# Side-chain replacements in a minibinder against a Sphingobium sigma-70 region 4 protein

The starting design is a helical minibinder of 76 residues, modelled against an RNA polymerase sigma-70 region 4 domain-containing protein from Sphingobium.

Target sequence: MTDRPRMDPWRQLAARFRHGDITPIELRRVARAVDALPDDLHHIFCQCRFEGLSFAEIGEGLDISAEEARRKVAGIIALISHDTERQARAEARWRRLLSFWRWP

Starting design: SYKEIIDKIMKRNGNLTREDAIEALAYGLIVKKAARENGLKTFEEAQEYVMEKYADNPEEFKKLLAKAAKEVKKNL

Structure prediction before any mutation:
Amino acid sequence: MTDRPRMDPWRQLAARFRHGDITPIELRRVARAVDALPDDLHHIFCQCRFEGLSFAEIGEGLDISAEEARRKVAGIIALISHDTERQARAEARWRRLLSFWRWP
Amino acid sequence: SYKEIIDKIMKRNGNLTREDAIEALAYGLIVKKAARENGLKTFEEAQEYVMEKYADNPEEFKKLLAKAAKEVKKNL
């Protein structure tokens, strides 16, 4: 079974690094997008982001060049970005559909 | 009434099916309950609370939403 990041490890990572540009909401979306990745892509992402491996090191483990590893990581980041945008649109859509409803 | 809210959702969003409007109402009820129980003042605050609560269990939220939608349908 492939281990996947839960929100607690993501919050711990954010707390250990200053992330002046990321909000808790954005971090949640990223964490969910990463969790939704196919297992092989998830593993590569974790090597890059959590283990800090270089593209050469990632490529070595996959028997591919560093440039091929770079392209794979770039593709993974694009998938994450696309999914976080989808999440944001879905969240905003619920708000728009219910905007007439008095709150609390 | 649930019927009035569903009708209003559909009137304001002419491309939604009745089933989609029922789901939207169910979603709103979940978020409104969270706001009430936790003293949250805006939709955005309550929505984020719910999303954070289910962040590690997205399938559980899907089940909660489906259950709430079924209850809405039963009370139409």
């Amino acid at each position: 079974m492939t281990d996947r990041p839960r929100m607690d490890p993501w919050r711990q990572l954010a707390a250990r690094f200053r992330h002046g540009d990321i909000t808790p909401i954005e971090l949640r979306r990223v964490a969910r997008a990463v969790d939704a990745l196919p297992d092989d892509l998830h593993h590569i992402f974790c090597q890059c982001r959590f283990e800090g491996l270089s593209f050469a090191e990632i490529g070595e483990g996959l028997d591919i060049s560093a440039e091929e590893a770079r392209r794979k990581v770039a593709g993974i980041i694009a998938l994450i970005s696309h999914d976080t945008e989808r999440q944001a649109r879905a969240e905003a859509r619920w708000r728009r559909l219910l905007s007439f409803w008095r709150w609390p | 009434s649930y019927k009035e809210i569903i009708d209003k959702i559909m009137k304001r969003n002419g491309n939604l099916t009745r089933e989609d409007a029922i789901e939207a109402l169910a979603y709103g009820l979940i978020v409104k309950k969270a706001a009430r129980e936790n003293g949250l003042k805006t939709f955005e605050e309550a929505q984020e609370y719910v999303m954070e609560k289910y962040a590690d269990n997205p399938e559980e939220f899907k089940k909660l939403l489906a259950k709430a939608a079924k209850e809405v349908k039963k009370n139409l």

The binder's first two helices lie against the target's C-terminal helix and the loop that follows it, meeting Trp94, Phe100, Trp101 and Trp103. Its third helix also touches this region and extends to the target's Ile25 and Arg28. All structures and effects on binding are computed, and none has been tested experimentally. Each mutant is compared with the baseline, the best design up to that point.

## Q47D

With Q47D, predicted affinity decreases sharply. Gln47, in binder helix 3, rests against the target's Glu91 and hydrogen-bonds to its backbone, whereas the mutant cannot be placed reliably. Aspartate is shorter, lacks the amide donor and probably repels Glu91. Gln47 stays.

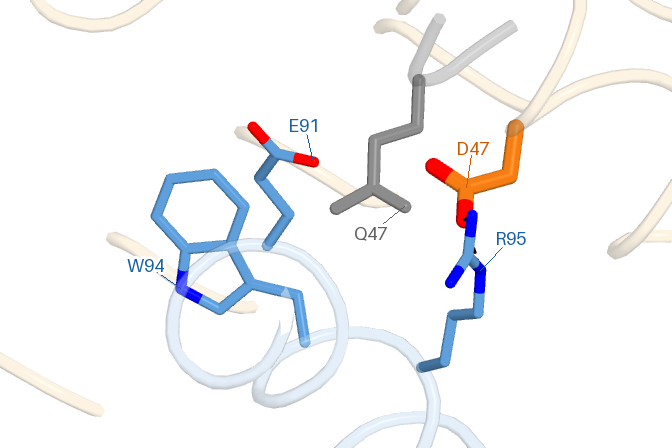
Q47D beside target Glu91, Trp94 and Arg95, with the old side chain gray, the new one orange and target residues blue. Each close-up shows one of several predicted models, with close polar atoms joined by dashes; some don't hold up in repeat predictions, and the text doesn't count them.

## V31L

V31L is expected to enhance affinity. Both valine and leucine at this helix 2 position contact the target's Trp103, and the binder's Leu65 now also meets target Trp94. The longer hydrocarbon side chain may fit the indole ring more closely, and leucine generally suits a helix better than valine. This mutant becomes the baseline.

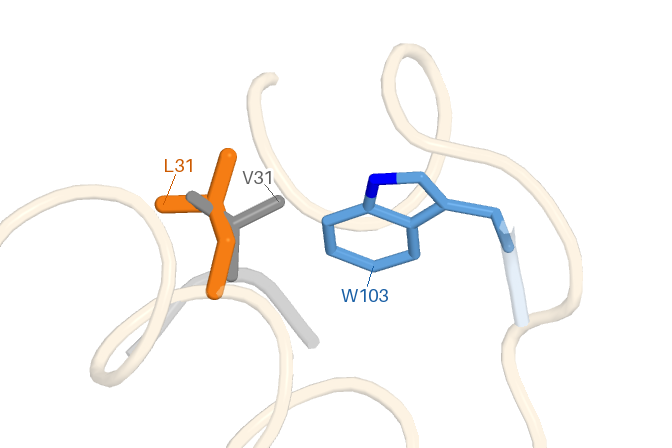
V31L beside target Trp103.

## L31E

L31E makes a much poorer predicted binder. Leu31 lies against the target's Trp103, but with glutamate there the model finds no dependable arrangement of the complex. A carboxylate is probably costly to strip of water at this nonpolar contact. Leu31 is retained.

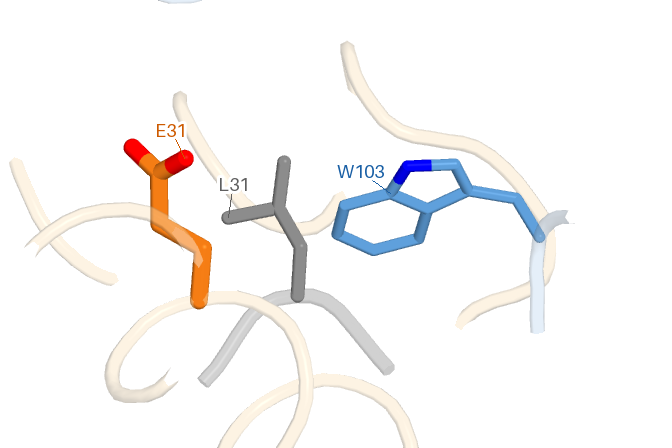
L31E beside target Trp103.

## Q47E

The modelled interaction gets far weaker with Q47E, and the binder's position becomes uncertain. Glutamate matches the length of Gln47, so a shortened reach cannot explain both acidic mutants. Each trades a neutral amide for a negative charge beside the target's Glu91, which is the likelier shared cause. The baseline is unchanged.

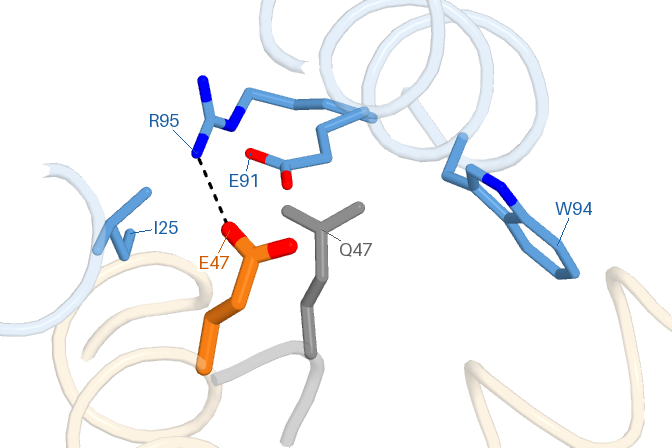
Q47E among target Ile25, Glu91, Trp94 and Arg95.

## G28W

G28W is expected to reduce affinity greatly. Gly28, in binder helix 2, only grazes the target's Leu98, Trp101 and Trp103, and the mutant yields no convincing complex. The absence of a side chain probably leaves room for these target residues, which an added indole would crowd. Gly28 stays.

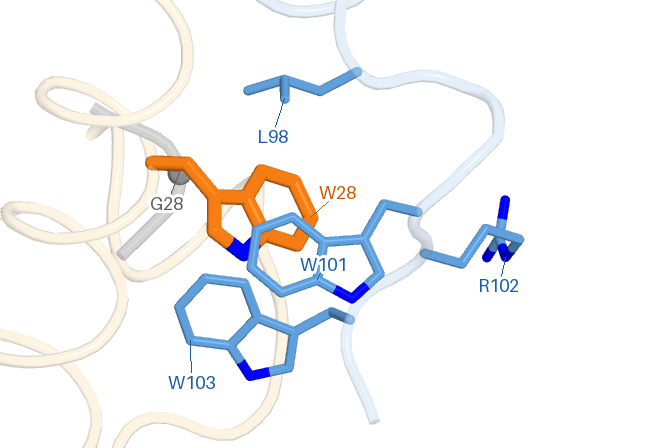
G28W among target Leu98, Trp101, Arg102 and Trp103.

## R12T

Predicted affinity is essentially unchanged by R12T. Arg12, in binder helix 1, hydrogen-bonds to the target's Ser99 and lies against Phe100. The shorter threonine makes no lasting contact, and binder Ile5 also loses touch with target Trp101. These interactions appear to contribute little on balance, but the replacement offers no gain and is not kept.

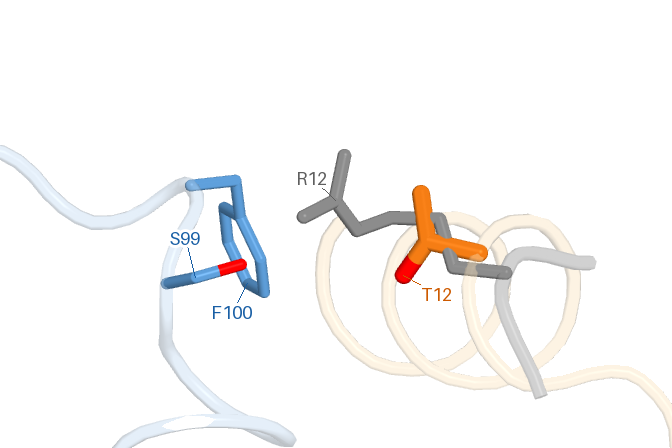
R12T beside target Ser99 and Phe100.

## K8F/L31Q

For K8F/L31Q, predicted affinity is far lower. In the baseline, Lys8 of helix 1 contacts the target's Phe100 and Leu31 contacts Trp103; the mutant has no well-defined binding mode. A polar amide at position 31 may be unfavorable, as glutamate is, but the effect of Phe8 cannot be separated from it. Both replacements are dropped.

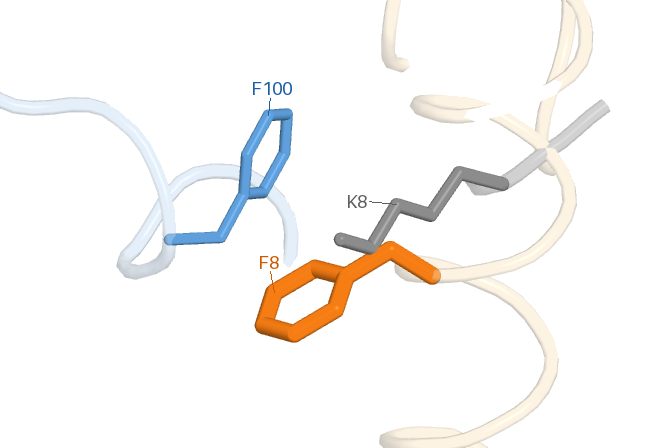
K8F beside target Phe100.

## F43Y/D56S

F43Y/D56S is a far poorer predicted binder. Phe43, in binder helix 3, sits among the target's Trp94, Arg95, Leu98 and Trp103. Tyrosine adds a hydrogen bond to the Arg95 backbone but loses Trp94, suggesting that its hydroxyl displaces the ring. In the loop after helix 3, Asp56 contacts target Arg6, whereas serine only brushes Asp35.

Binder Gln47 also loses its hydrogen bond, and a new salt bridge from binder Asp20 to target Arg93 does not compensate. Either replacement could be responsible, and neither is kept.

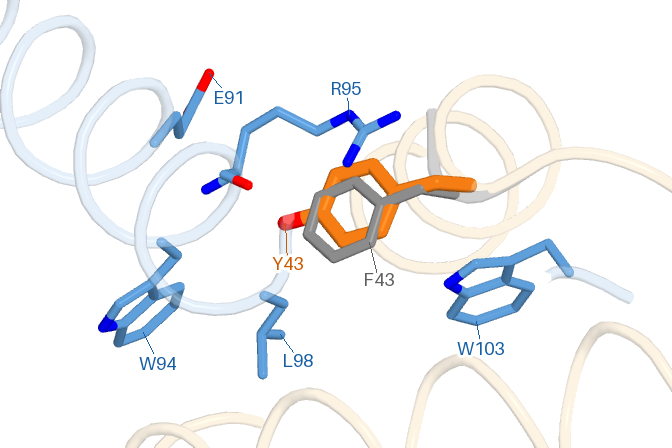
F43Y among target Glu91, Trp94, Arg95, Leu98 and Trp103.

## E48V

Predicted affinity decreases with E48V. Glu48, in binder helix 3, touches the target's Ile25 and forms a salt bridge with Arg28. Valine preserves only the Ile25 contact. Although binder Met51 gains contacts with target Ile25 and Glu91, the extra packing apparently does not repay the lost charge pair. Glu48 remains.

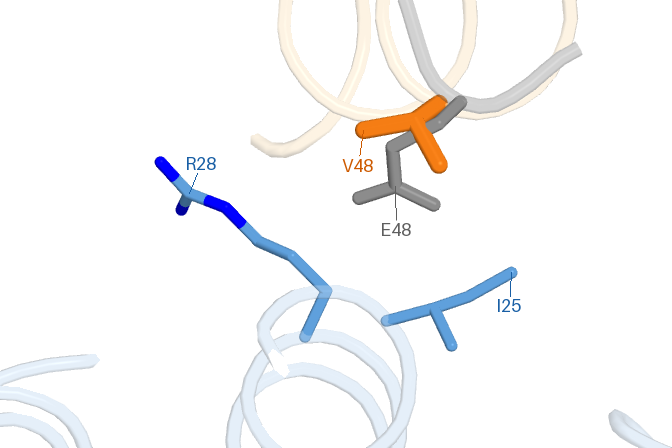
E48V beside target Ile25 and Arg28.

## F43M

With F43M, the modelled interaction gets weaker. Methionine still reaches the target's Arg95, Leu98 and Trp103 but, like tyrosine, misses Trp94. Binder Leu65 loses Trp94 as well, and the salt bridge to target Arg28 passes from binder Glu48 to Glu52. A flexible chain probably fills this site less completely than a flat phenyl ring. Phe43 is retained.

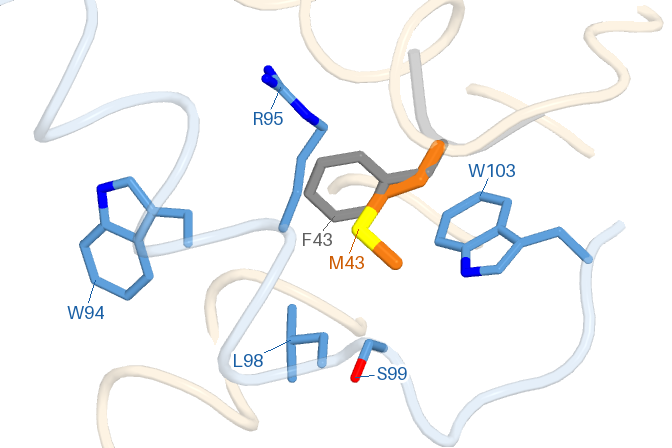
F43M among target Trp94, Arg95, Leu98 and Trp103.

## D56Q

Predicted affinity increases with D56Q. This binder loop position exchanges its contact with the target's Arg6 for one with Asp35. Glutamine is longer and uncharged, so it can plausibly approach that carboxylate without the repulsion an aspartate would meet. The baseline now carries V31L/D56Q.

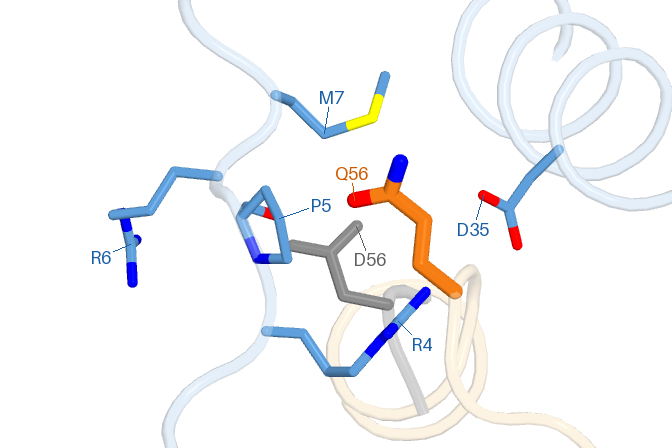
D56Q near target Arg4, Pro5, Arg6 and Asp35.

## A55M/L65R

A55M/L65R is a better predicted binder. Ala55, in the same loop, touches only the target's Arg28. Methionine instead reaches Arg6, Met7, Ala31 and Arg32, and its backbone hydrogen-bonds to Arg32. Neighboring Gln56 gains hydrogen bonds to target Asp35 and the Arg4 backbone. In binder helix 4, Arg65 contacts target Trp94, as leucine does.

Binder Glu23 loses Trp94 and Gln47 loses its hydrogen bond to Glu91, so that bond seems dispensable. The broader contact of the loop is a plausible source of the gain, although Arg65 may contribute. Both replacements enter the baseline.

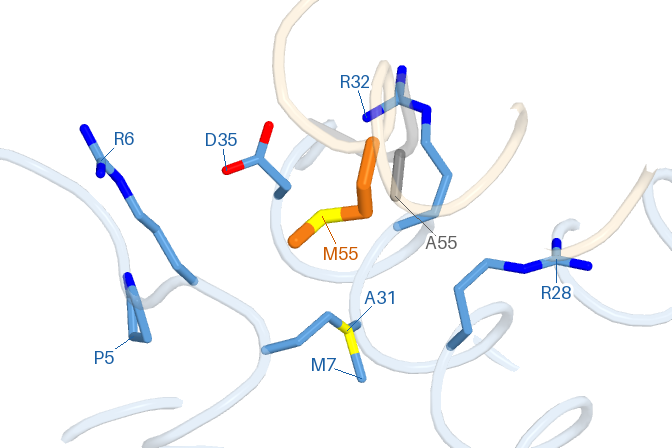
A55M among target Arg6, Met7, Arg28, Ala31 and Arg32.

## M55A/R65V

M55A/R65V is expected to reduce affinity. Alanine gives up the methionine's contacts and returns to the target's Arg28, while binder Gln56 loses its hydrogen bonds to the Arg4 and Pro5 backbone. Val65 makes no persistent contact in place of the one between Arg65 and target Trp94. Longer side chains seem useful here, but the two positions again change together and their shares remain unknown. Met55 and Arg65 stay.

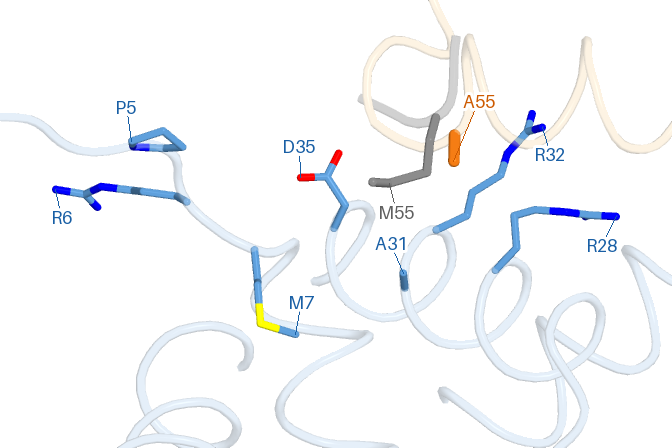
M55A among target Arg6, Met7, Arg28, Ala31 and Arg32.

## L40W/A46M

L40W/A46M has a much lower predicted affinity. Leu40, in the loop before binder helix 3, scarcely reaches the target's Pro104, and Ala46, within that helix, contacts Trp103. With both enlarged, the complex cannot be modelled with confidence. Crowding around the end of the target chain is a reasonable explanation, though either side chain could cause it. The baseline is kept.

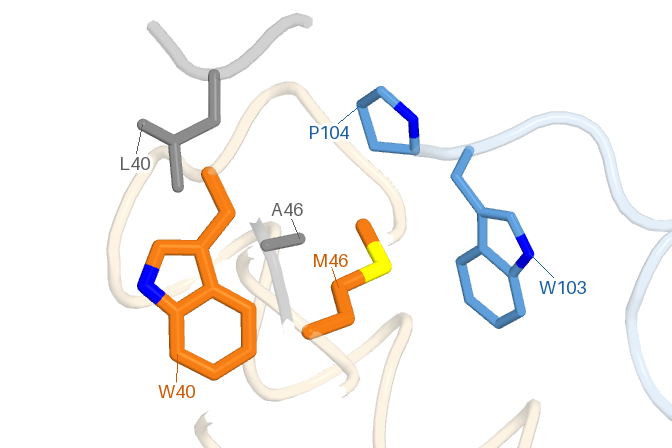
L40W/A46M beside target Trp103 and Pro104.

## K32W/E52V

The modelled interaction gets much weaker with K32W/E52V, and no reliable placement emerges. Lys32, in binder helix 2, lies along the target's Trp101, Trp103 and Pro104 and hydrogen-bonds to the backbone of Arg102 and Pro104. Glu52, in helix 3, contacts target Met7 and forms a salt bridge with Arg11. Tryptophan is unlikely to mimic the lysine's flexible reach, and valine cannot pair with arginine, so either loss could matter. Neither replacement is adopted.

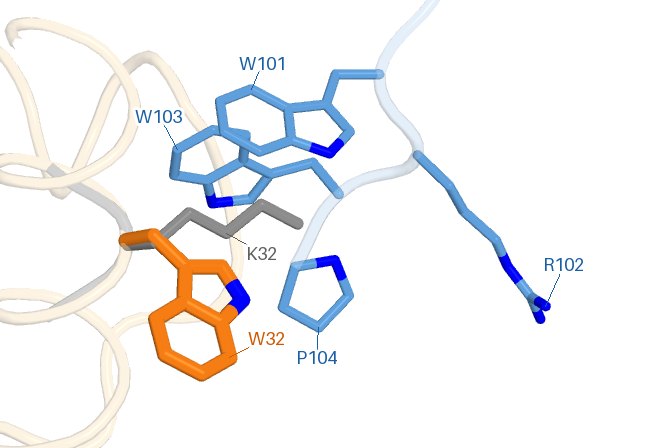
K32W near target Trp101, Arg102, Trp103 and Pro104, with the mutant laid onto the baseline's pose.

## F43I

With F43I, predicted affinity decreases steeply. Isoleucine keeps the target's Leu98 and Trp103 but loses Trp94 and Arg95, and the binder shifts. Target Phe100 leaves binder Ile5 and Lys8 for Asn13 and Leu16. Every mutant at position 43 loses its contact with Trp94, which suggests that the site depends on the shape of phenylalanine as well as its hydrophobicity. Phe43 remains.

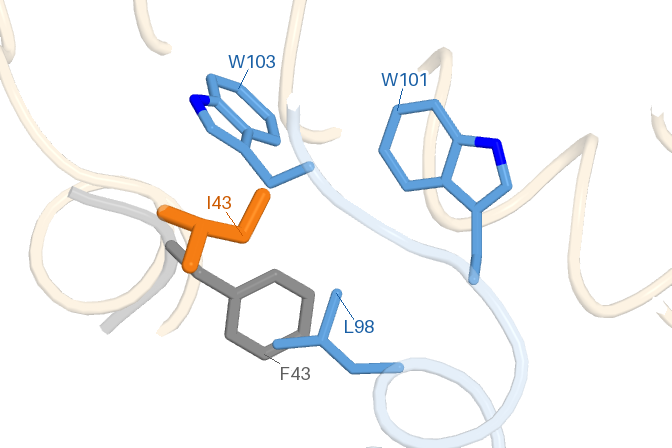
F43I near target Leu98, Trp101 and Trp103, with the baseline binder laid onto the mutant's pose.

## E48R

Predicted affinity is far lower for E48R. Arginine loses the glutamate's salt bridge with the target's Arg28 and makes only glancing contact with Ile25. Binder Glu52 also separates from target Met7 and Arg11, and Met55 from Arg6. Reversing the charge probably adds repulsion to the loss of the ion pair, which would explain a larger penalty than with valine. Glu48 is retained.

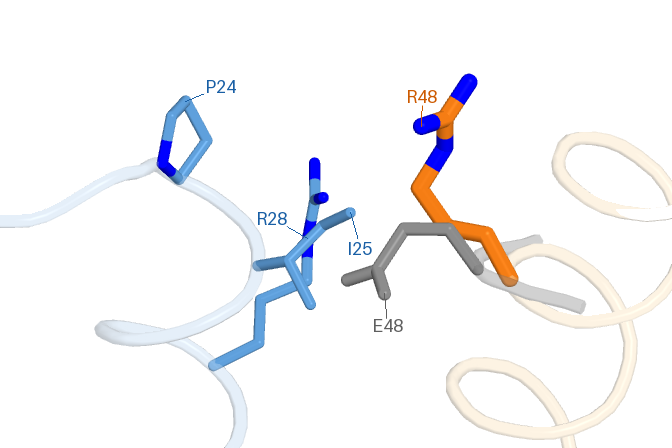
E48R near target Pro24, Ile25 and Arg28.

## The final design and what the target favors

The best design carries V31L/A55M/D56Q/L65R. Its predicted affinity is much higher than that of the starting design, and its interface is modelled with confidence.

Final design: SYKEIIDKIMKRNGNLTREDAIEALAYGLILKKAARENGLKTFEEAQEYVMEKYMQNPEEFKKLRAKAAKEVKKNL

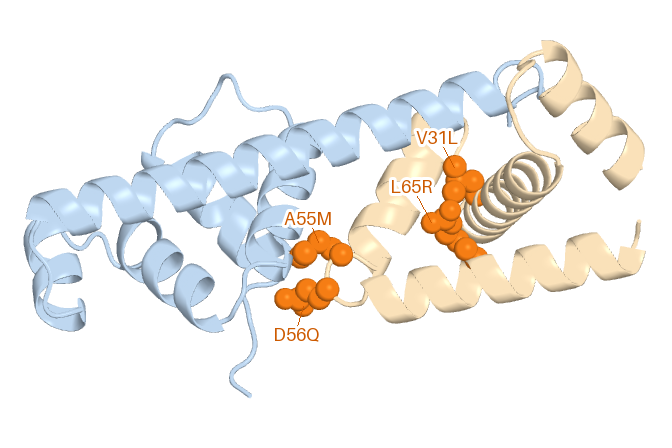
The final complex, with the target pale blue, the binder pale orange and side chains that differ from the start as orange spheres.

The predictions favor a closely fitted nonpolar surface against the target's Trp94, Leu98, Trp101 and Trp103. On the binder, this means phenylalanine at 43, leucine at 31 and no large side chain at 28. Lys32, Leu40, Ala46 and Glu52 are best left in place, although they are only changed in pairs. Arg12 appears replaceable.

Along binder helix 3, the predictions favor neutral glutamine at 47 beside target Glu91 and glutamate at 48 opposite target Arg28. In the following loop, they favor glutamine at 56 near target Asp35 and, jointly with Arg65, methionine at 55 against target Arg6, Met7, Ala31 and Arg32. They argue against like charges facing each other, polar groups at position 31 and added bulk where the target's C-terminal loop already lies close.